# Reshaping a minibinder against a plant SKP1-like protein

The target was an SKP1-like protein from flowering plants (Mesangiospermae), a member of the adaptor family that links F-box proteins to SCF ubiquitin ligases. The site lay mainly on the helices of its C-terminal half, a broad hydrophobic surface interspersed with charged side chains.

Target sequence: MITLKSSDGEEFQIEEAVAMELQTIRHMIEDDCADNGIPLPNVDSKILSKVIEYCKKHVQASPKPTESGTSSSTSTAAAAPAEDLKSFDAEFVKVDQATLFDLILAANYLNIKGLLDLTCQTVADMIKGKTPEEIRKTFNIKNDFTPEEKAEIRRENQWAFE

Starting minibinder, 79 residues: RRYRLARRLDLDLDGEPYVVRLFAPRNGDPNRMILRVEYPDGRLYDFVFRRYNRRTRRLYLWIIRARNEREAYREFARQ

Predicted complex (target, then binder):
């Protein structure tokens, strides 16, 4: 059992197989450096619980990938688990836009390839075939920033492409 | 240079190739990222995020449409 500590101090105990999906912390687990729990200072408990939910489901559907749990997880005879996983993923990303982008940030921070792929593909699907106006409406996250705050944010991000 | 390419995804949407790029801050700031979606014809949509307050989860999102990286940068700077 591996203990994770969210940024707001909540602790989660999970199986090692699930924790290994968080590639950012793999070395701490493999080096036996997780005795007092692994702090995740960039992921709050709400988002961490969703990340753990995703990882648990995918570990169950695909037993320990690439390690001593070498099972034929690619057989078509497992179509029912693949359909369950596909349905799970579809429901998993039915969240508000703030939560979706928090999941992208968490998946990137924890280097969870499948979750990052799922969330990034969800954004791509949402913009496909839409006008800029429709995209702005689709992803319009409510904010109450003053014009001065918006100008500051613009200045802070002006070097994003250099 | 505040961002670096953290992940590239090559997607097949309805038989057409899309590229999604995630740009993350070089300093590891968890409150910022840019998600770039490139259409097969080279059109770009940049989703520029800033979480203003992690506790309240106040989030600012810009969506920038451009034909290429140079236009995306100009449009971003203009807004």
């Amino acid at each position: 059992m591996i203990t994770l500590k969210s940024s707001d101090g909540e602790e989660f105990q999970i199986e090692e197989a699930v924790a290994m999906e968080l590639q950012t912390i793999r070395h701490m687990i493999e080096d036996d450096c997780a005795d007092n729990g692994i702090p995740l200072p960039n992921v709050d408990s709400k988002i961490l619980s969703k990340v753990i939910e995703y990882c648990k489901k995918h570990v169950q559907a695909s037993p320990k990938p690439t390690e001593s749990g070498t099972s034929s997880s690619t057989s078509t005879a497992a179509a029912a688990p693949a359909e369950d996983l596909k349905s799970f993923d579809a429901e998993f990303v039915k969240v508000d836009q703030a939560t979706l982008f928090d999941l992208i940030l968490a998946a990137n921070y924890l280097n969870i390839k499948g979750l990052l792929d799922l969330t990034c593909q969800t954004v791509a699907d949402m913009i496909k075939g839409k006008t800029p106006e429709e995209i702005r409406k689709t992803f319009n996250i409510k904010n109450d920033f003053t014009p001065e705050e918006k100008a500051e944010i613009r200045r802070e991000n002006q070097w994003a492409f250099e | 240079r505040r961002y670096r390419l953290a992940r590239r995804l090559d997607l097949d949407l309805d038989g057409e190739p899309y590229v999604v790029r995630l740009f993350a801050p070089r300093n590891g700031d968890p409150n910022r990222m840019i998600l770039r979606v490139e259409y097969p014809d080279g059109r770009l949509y940049d989703f520029v995020f800033r979480r203003y307050n992690r506790r309240t989860r106040r989030l600012y999102l810009w969506i920038i449409r451009a034909r290429n990286e140079r236009e995306a940068y100009r449009e971003f700077a203009r807004q």

All the complexes described here were computed, so both structures and binding outcomes were predictions rather than measurements.

The binder began with five strands and a helix. Its Leu9, Val20 and Leu35 gathered around target Cys120, while its Met33 lay against target Ile104 and Leu105. Salt bridges flanked these contacts, including binder Asp14 to target Lys128 and binder Arg57 to target Asp102. Each candidate was made from, and compared with, the best design up to that point, called the parent sequence.

## 1. p.Leu61Ile + p.Phe76Met

The mutations p.Leu61Ile + p.Phe76Met were predicted to be tolerated, with no clear gain, so the parent sequence stayed. On the fifth strand, binder residue 61 moved from target Ile141 to Phe139. In the binder's helix, residue 76 left target Ala160 and Phe161 for Asn157, and elsewhere binder Arg54 lost its hydrogen bond to target Asn42. Both replacements remained hydrophobic and found new partners, which may explain the even trade.

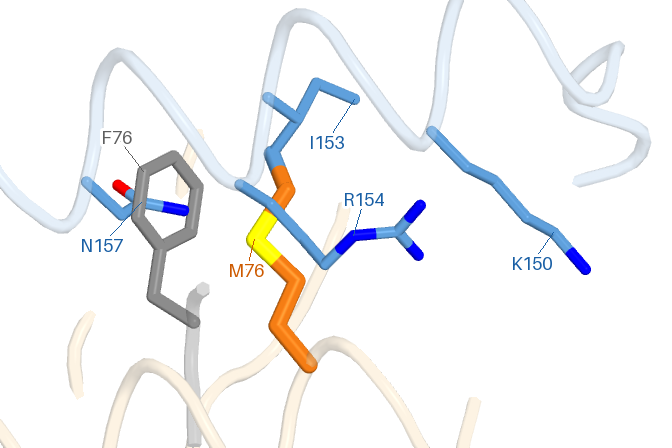
The p.Phe76Met site, with the old binder laid onto the new pose, showing the old side chain in gray, the new in orange, and target Lys150, Ile153, Arg154 and Asn157 in blue. Only one of the repeated predictions is pictured each time, with dashes for its possible hydrogen bonds; a bond that most other predictions lack is treated as absent in the text.

## 2. p.Ala24Leu + p.Tyr73Arg

With p.Ala24Leu + p.Tyr73Arg, predicted affinity rose, and this candidate became the parent sequence. Binder residue 24, on the second strand, only grazed target Asn108 before and after. In the helix, Tyr73 had merely brushed the target's C-terminal end, whereas Arg73 lay against target Phe161 and hydrogen-bonded to its backbone. Binder Arg57 also gained contacts with target Ala98 and Thr99. Arginine's long stem and hydrogen-bonding tip plausibly suited the chain end, although neither mutation was tested alone.

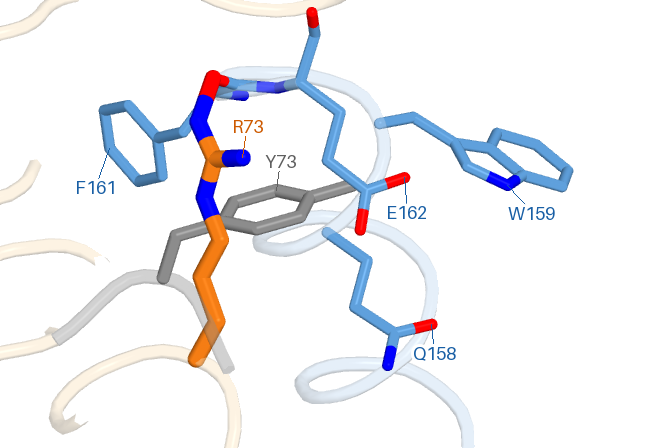
The p.Tyr73Arg mutation beside target Gln158, Trp159, Phe161 and Glu162.

## 3. p.Phe47Trp

The modelled interaction got weaker with p.Phe47Trp, which was not kept. On the fourth strand, Phe47 had touched target Val123 and Ile127. Tryptophan retained Ile127 and reached Ile135 and Phe139, but gave up Val123. Nearby, binder Tyr45 lost target Ile127 and Ile135 and met Pro132, suggesting that the larger ring gained ground at its neighbour's expense.

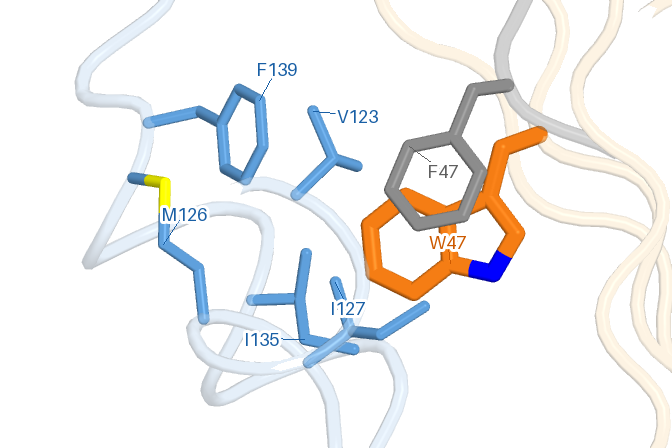
The p.Phe47Trp mutation among target Val123, Met126, Ile127, Ile135 and Phe139.

## 4. p.Tyr3Arg + p.Tyr60Glu

The pair p.Tyr3Arg + p.Tyr60Glu was predicted to be severely damaging and was dropped. In the parent sequence, first-strand Tyr3 rested on target Ala160 and fifth-strand Tyr60 on target Phe145. The candidate could not be placed reliably on the target. Putting charges where aromatic rings had met nonpolar partners was a plausible cause, but the two effects could not be separated.

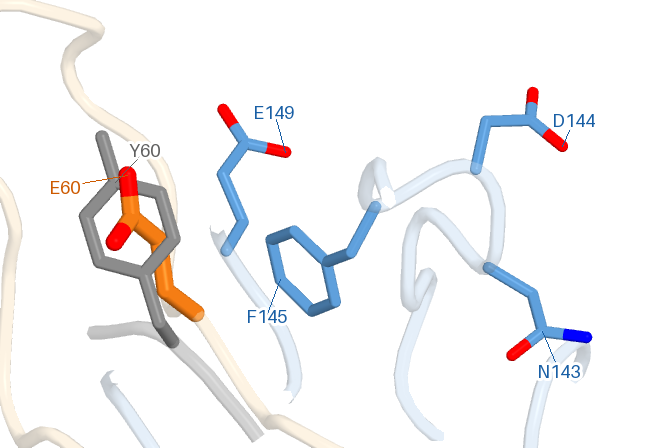
The p.Tyr60Glu mutation near target Asn143, Asp144, Phe145 and Glu149.

## 5. p.Val37Gln

Predicted affinity fell steeply with p.Val37Gln, leaving the parent sequence unchanged. Val37, on the binder's third strand, had sat against target Ala124, and the mutant gave no trustworthy binding arrangement. Glutamine probably brought a longer side chain, with an amide needing hydrogen-bond partners, into a space suited to a compact hydrophobic group.

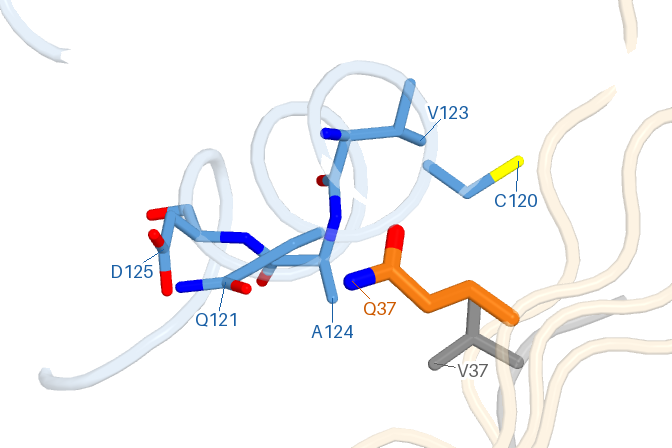
The p.Val37Gln variant laid onto the earlier design's pose, with target Cys120, Gln121, Val123, Ala124 and Asp125.

## 6. p.Phe23Val + p.Met33Leu

Together, p.Phe23Val + p.Met33Leu were predicted to destabilize the complex and were set aside. Second-strand Phe23 had contacted target Phe161, while third-strand Met33 spanned target Phe101, Ile104 and Leu105. Neither replacement held a consistent contact, and the binder shifted, separating its Val20 from target Cys120. The shorter, branched side chains apparently lacked the necessary reach, despite being hydrophobic.

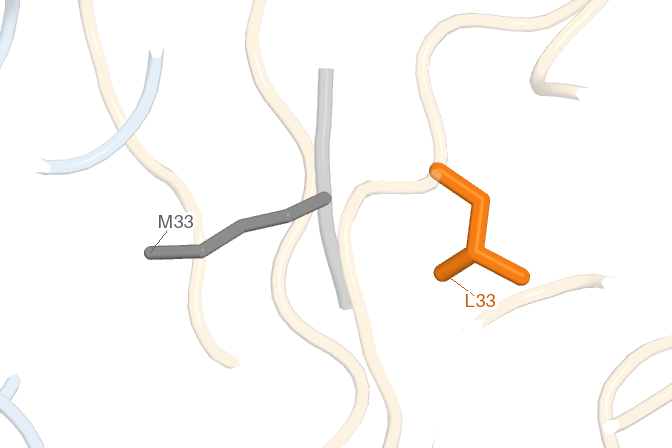
The p.Met33Leu site, with the old binder laid onto the new pose and no target residue near enough to draw.

## 7. p.Met33Tyr + p.Phe76Val

Predicted affinity was much lower for p.Met33Tyr + p.Phe76Val, so neither went forward. Binder Met33 had occupied the patch around target Ile104, and binder Phe76 had lain along target Asn157 and Gln158. The candidate's placement was too uncertain to read new contacts. A rigid tyrosine may have fitted less well than flexible methionine, though shrinking residue 76 could also have been responsible.

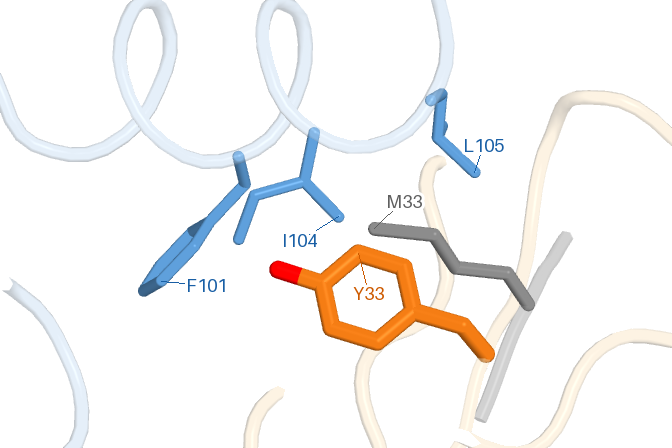
The p.Met33Tyr mutation with target Phe101, Ile104 and Leu105.

## 8. p.Arg57Lys

The mutation p.Arg57Lys weakened the modelled interaction and was discarded. Fifth-strand Arg57 had leaned on target Ala98, hydrogen-bonded to Thr99 and formed a salt bridge with Asp102, despite the like charge of nearby target Lys46. Lysine paired with target Asp44 instead. Positive charge alone seemed insufficient, probably because arginine's broad guanidinium group can engage several partners at once.

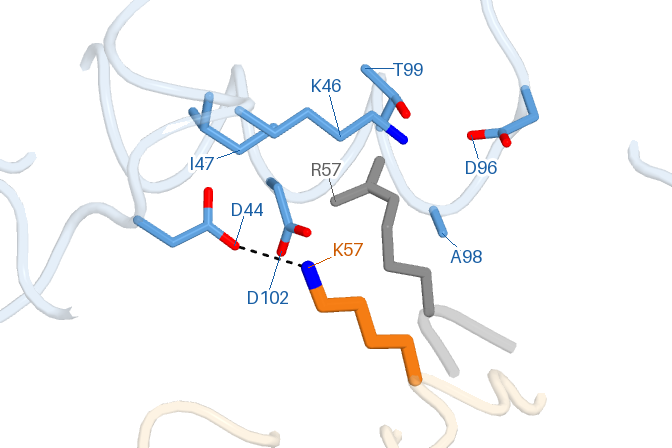
The p.Arg57Lys mutation amid target Asp44, Lys46, Ala98, Thr99 and Asp102.

## 9. p.Arg2Lys + p.Asp14Tyr

For p.Arg2Lys + p.Asp14Tyr, predicted affinity fell, and the parent sequence was retained. Both positions lay in binder loops. Residue 2 only skimmed target Trp159 in either form, but Tyr14 found no lasting contact to replace the salt bridge from Asp14 to target Lys128. The binder shifted, and its Leu11 and Leu13 left target Gln121. The lost charge pair seemed the likelier cause, though it was not isolated.

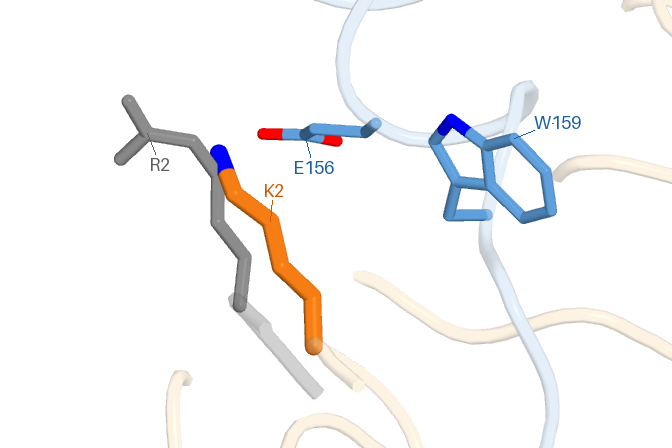
The p.Arg2Lys mutation near target Glu156 and Trp159.

## 10. p.Arg1Met + p.Val48Thr

The combination p.Arg1Met + p.Val48Thr was predicted to destabilize the complex greatly and was rejected. Binder Arg1 had no stable partner, and fourth-strand Val48 had only faint contact with target Asn157. No dependable model of the new complex emerged, and those sparse contacts did not explain so large a loss.

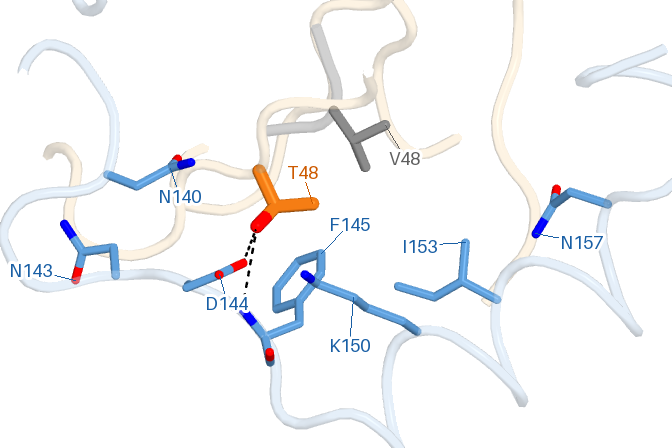
The p.Val48Thr mutation with target residues including Phe145, Lys150, Ile153 and Asn157.

## 11. p.Arg7Ile

On its own, p.Arg7Ile was predicted to be damaging and was not adopted. First-strand Arg7 had touched target Leu116 and hydrogen-bonded to Asn111. Isoleucine preserved only the Leu116 contact, and among other rearrangements binder Val20 lost target Cys120. The position appeared to benefit from a polar tip as well as a nonpolar body.

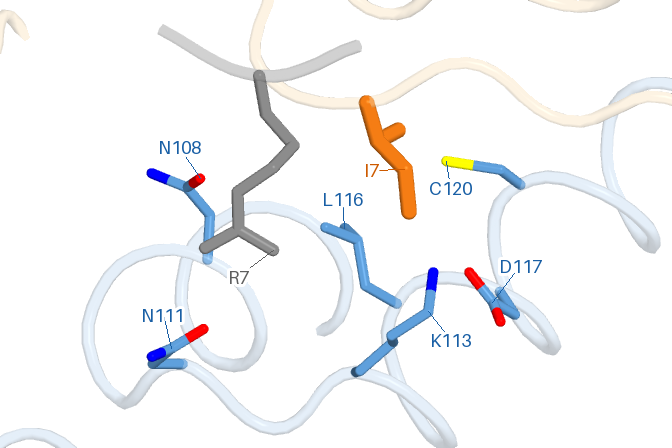
The p.Arg7Ile mutation beside target Asn111, Lys113, Leu116 and Asp117.

## 12. p.Arg50Phe

The modelled interaction got stronger with p.Arg50Phe, making this the new parent sequence. Fourth-strand Arg50 had formed a salt bridge with target Glu152, whereas phenylalanine settled against target Phe101 and Phe139. The binder shifted, bringing its Phe47 to target Phe161 and its Phe49 to target Asn157, while its Met33 lost target Leu105. Burying a ring among aromatic partners probably outweighed the salt bridge and other contacts surrendered.

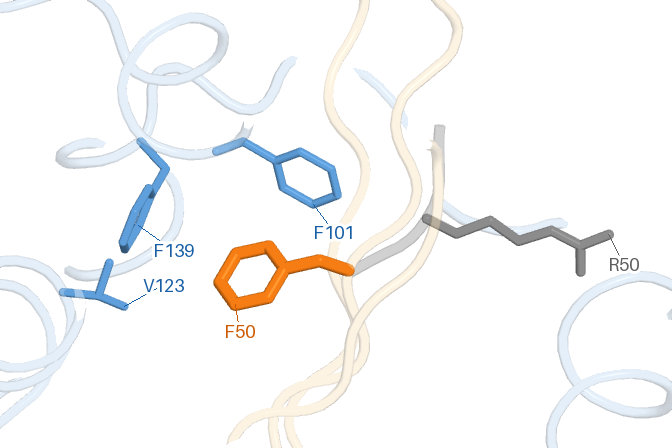
The p.Arg50Phe site, with the old binder laid onto the new pose beside target Phe101, Val123 and Phe139.

## 13. p.Asp46His + p.Leu59Val

Predicted affinity was lower with p.Asp46His + p.Leu59Val, and neither was retained. Fourth-strand Asp46 had scarcely reached target Ile127, while histidine hydrogen-bonded to the backbone of target Lys130. On the fifth strand, valine kept leucine's partners, target Phe101 and Ile141. However, the salt bridge between binder Asp14 and target Lys128 disappeared, as in candidate 9. That loss, or looser packing by the smaller valine, may have outweighed the new bond.

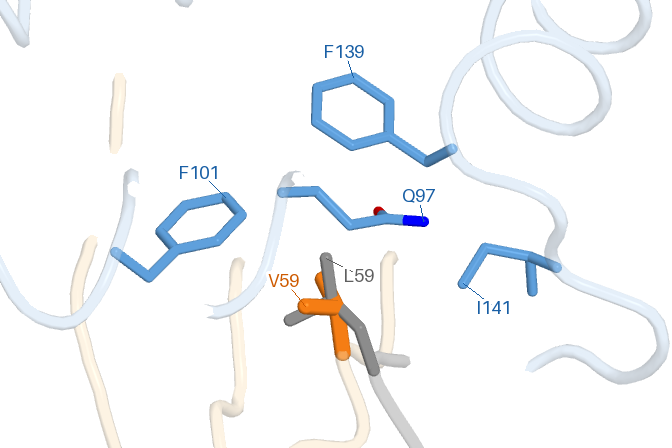
The p.Leu59Val mutation among target Gln97, Phe101, Phe139 and Ile141.

## 14. p.Tyr18Gln + p.Ala77Trp

With p.Tyr18Gln + p.Ala77Trp, the modelled interaction became far weaker, so the parent sequence stood. Second-strand Tyr18 had lain against target Lys128, which glutamine hardly reached, and binder Tyr39 also lost that lysine. In the helix, Ala77 had only grazed target Arg154, while tryptophan pressed against both Arg154 and Gln158. Uncovering the lysine's aliphatic stem may have been costly, although the added bulk in the helix could not be excluded.

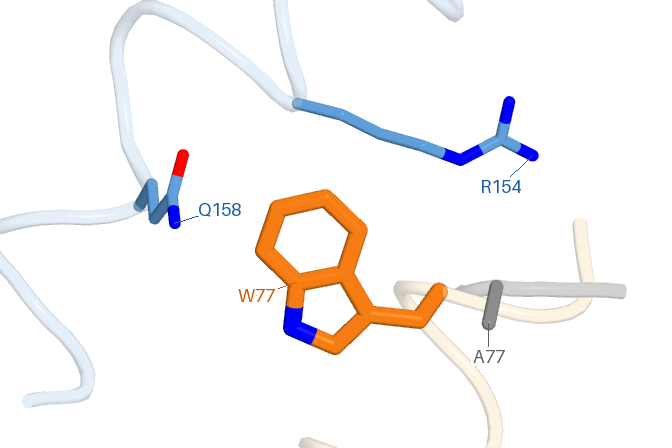
The p.Ala77Trp mutation beside target Arg154 and Gln158.

## 15. p.Arg7Tyr + p.Phe47Trp

The mutations p.Arg7Tyr + p.Phe47Trp were predicted to be highly advantageous and were carried forward. Binder Tyr7 kept the contact with target Leu116 and replaced arginine's salt bridge to Asp117 with a hydrogen bond, supplying the polar tip that isoleucine had lacked. Binder Trp47, like the phenylalanine it replaced, lay against target Phe161. Binder Val20 and Met33 also regained target Cys120 and Leu105, respectively.

Tryptophan 47 had lowered predicted affinity in candidate 3, but the position had faced different surroundings since p.Arg50Phe. It may have suited this setting, or Tyr7 may have compensated for it.

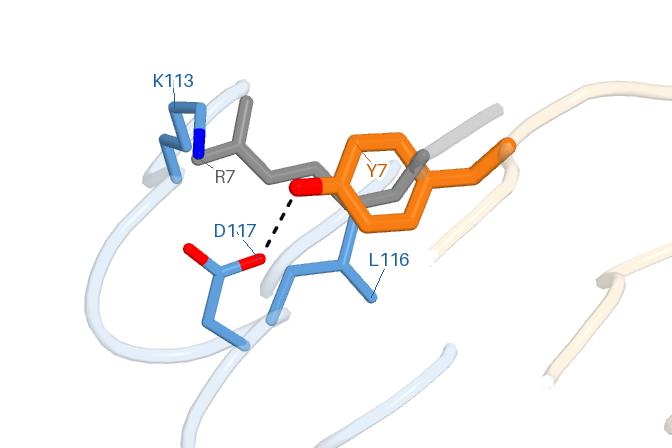
The p.Arg7Tyr mutation with target Lys113, Leu116 and Asp117.

## What the predictions favored

Candidate 15 was the best design overall, with much higher predicted affinity than the start. It carried p.Arg7Tyr + p.Ala24Leu + p.Phe47Trp + p.Arg50Phe + p.Tyr73Arg.

Final sequence: RRYRLAYRLDLDLDGEPYVVRLFLPRNGDPNRMILRVEYPDGRLYDWVFFRYNRRTRRLYLWIIRARNEREARREFARQ

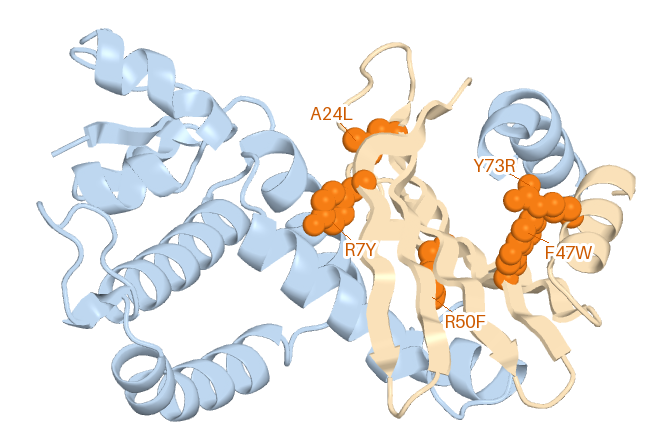
The whole final complex, with the target pale blue, the binder pale orange and side chains differing from the start as orange spheres.

The predictions favored a hydrophobic sheet face laid across the target's helices. On the binder, that meant an aromatic ring at 50 against target Phe101 and Phe139, a compact nonpolar residue at 37 by target Ile127, and probably flexible methionine at 33 against target Ile104 and Leu105. Binder Trp47, Arg73 and Phe76 gathered around target Phe161, although their separate contributions remained uncertain.

Around this core, the models preferred specific polar partners: arginine at binder position 57 for target Asp102, an acid at 14 and probably a ring at 18 for target Lys128, and a side chain at 7 able both to cover target Leu116 and to hydrogen-bond. They disfavored glutamine at 37, lysine at 57 and isoleucine at 7, along with paired changes that charged positions 3 and 60 or shortened 23 and 33. Extra bulk at 47 was disfavored where it seemed to crowd a neighbour, yet belonged to the best design once the binder had shifted.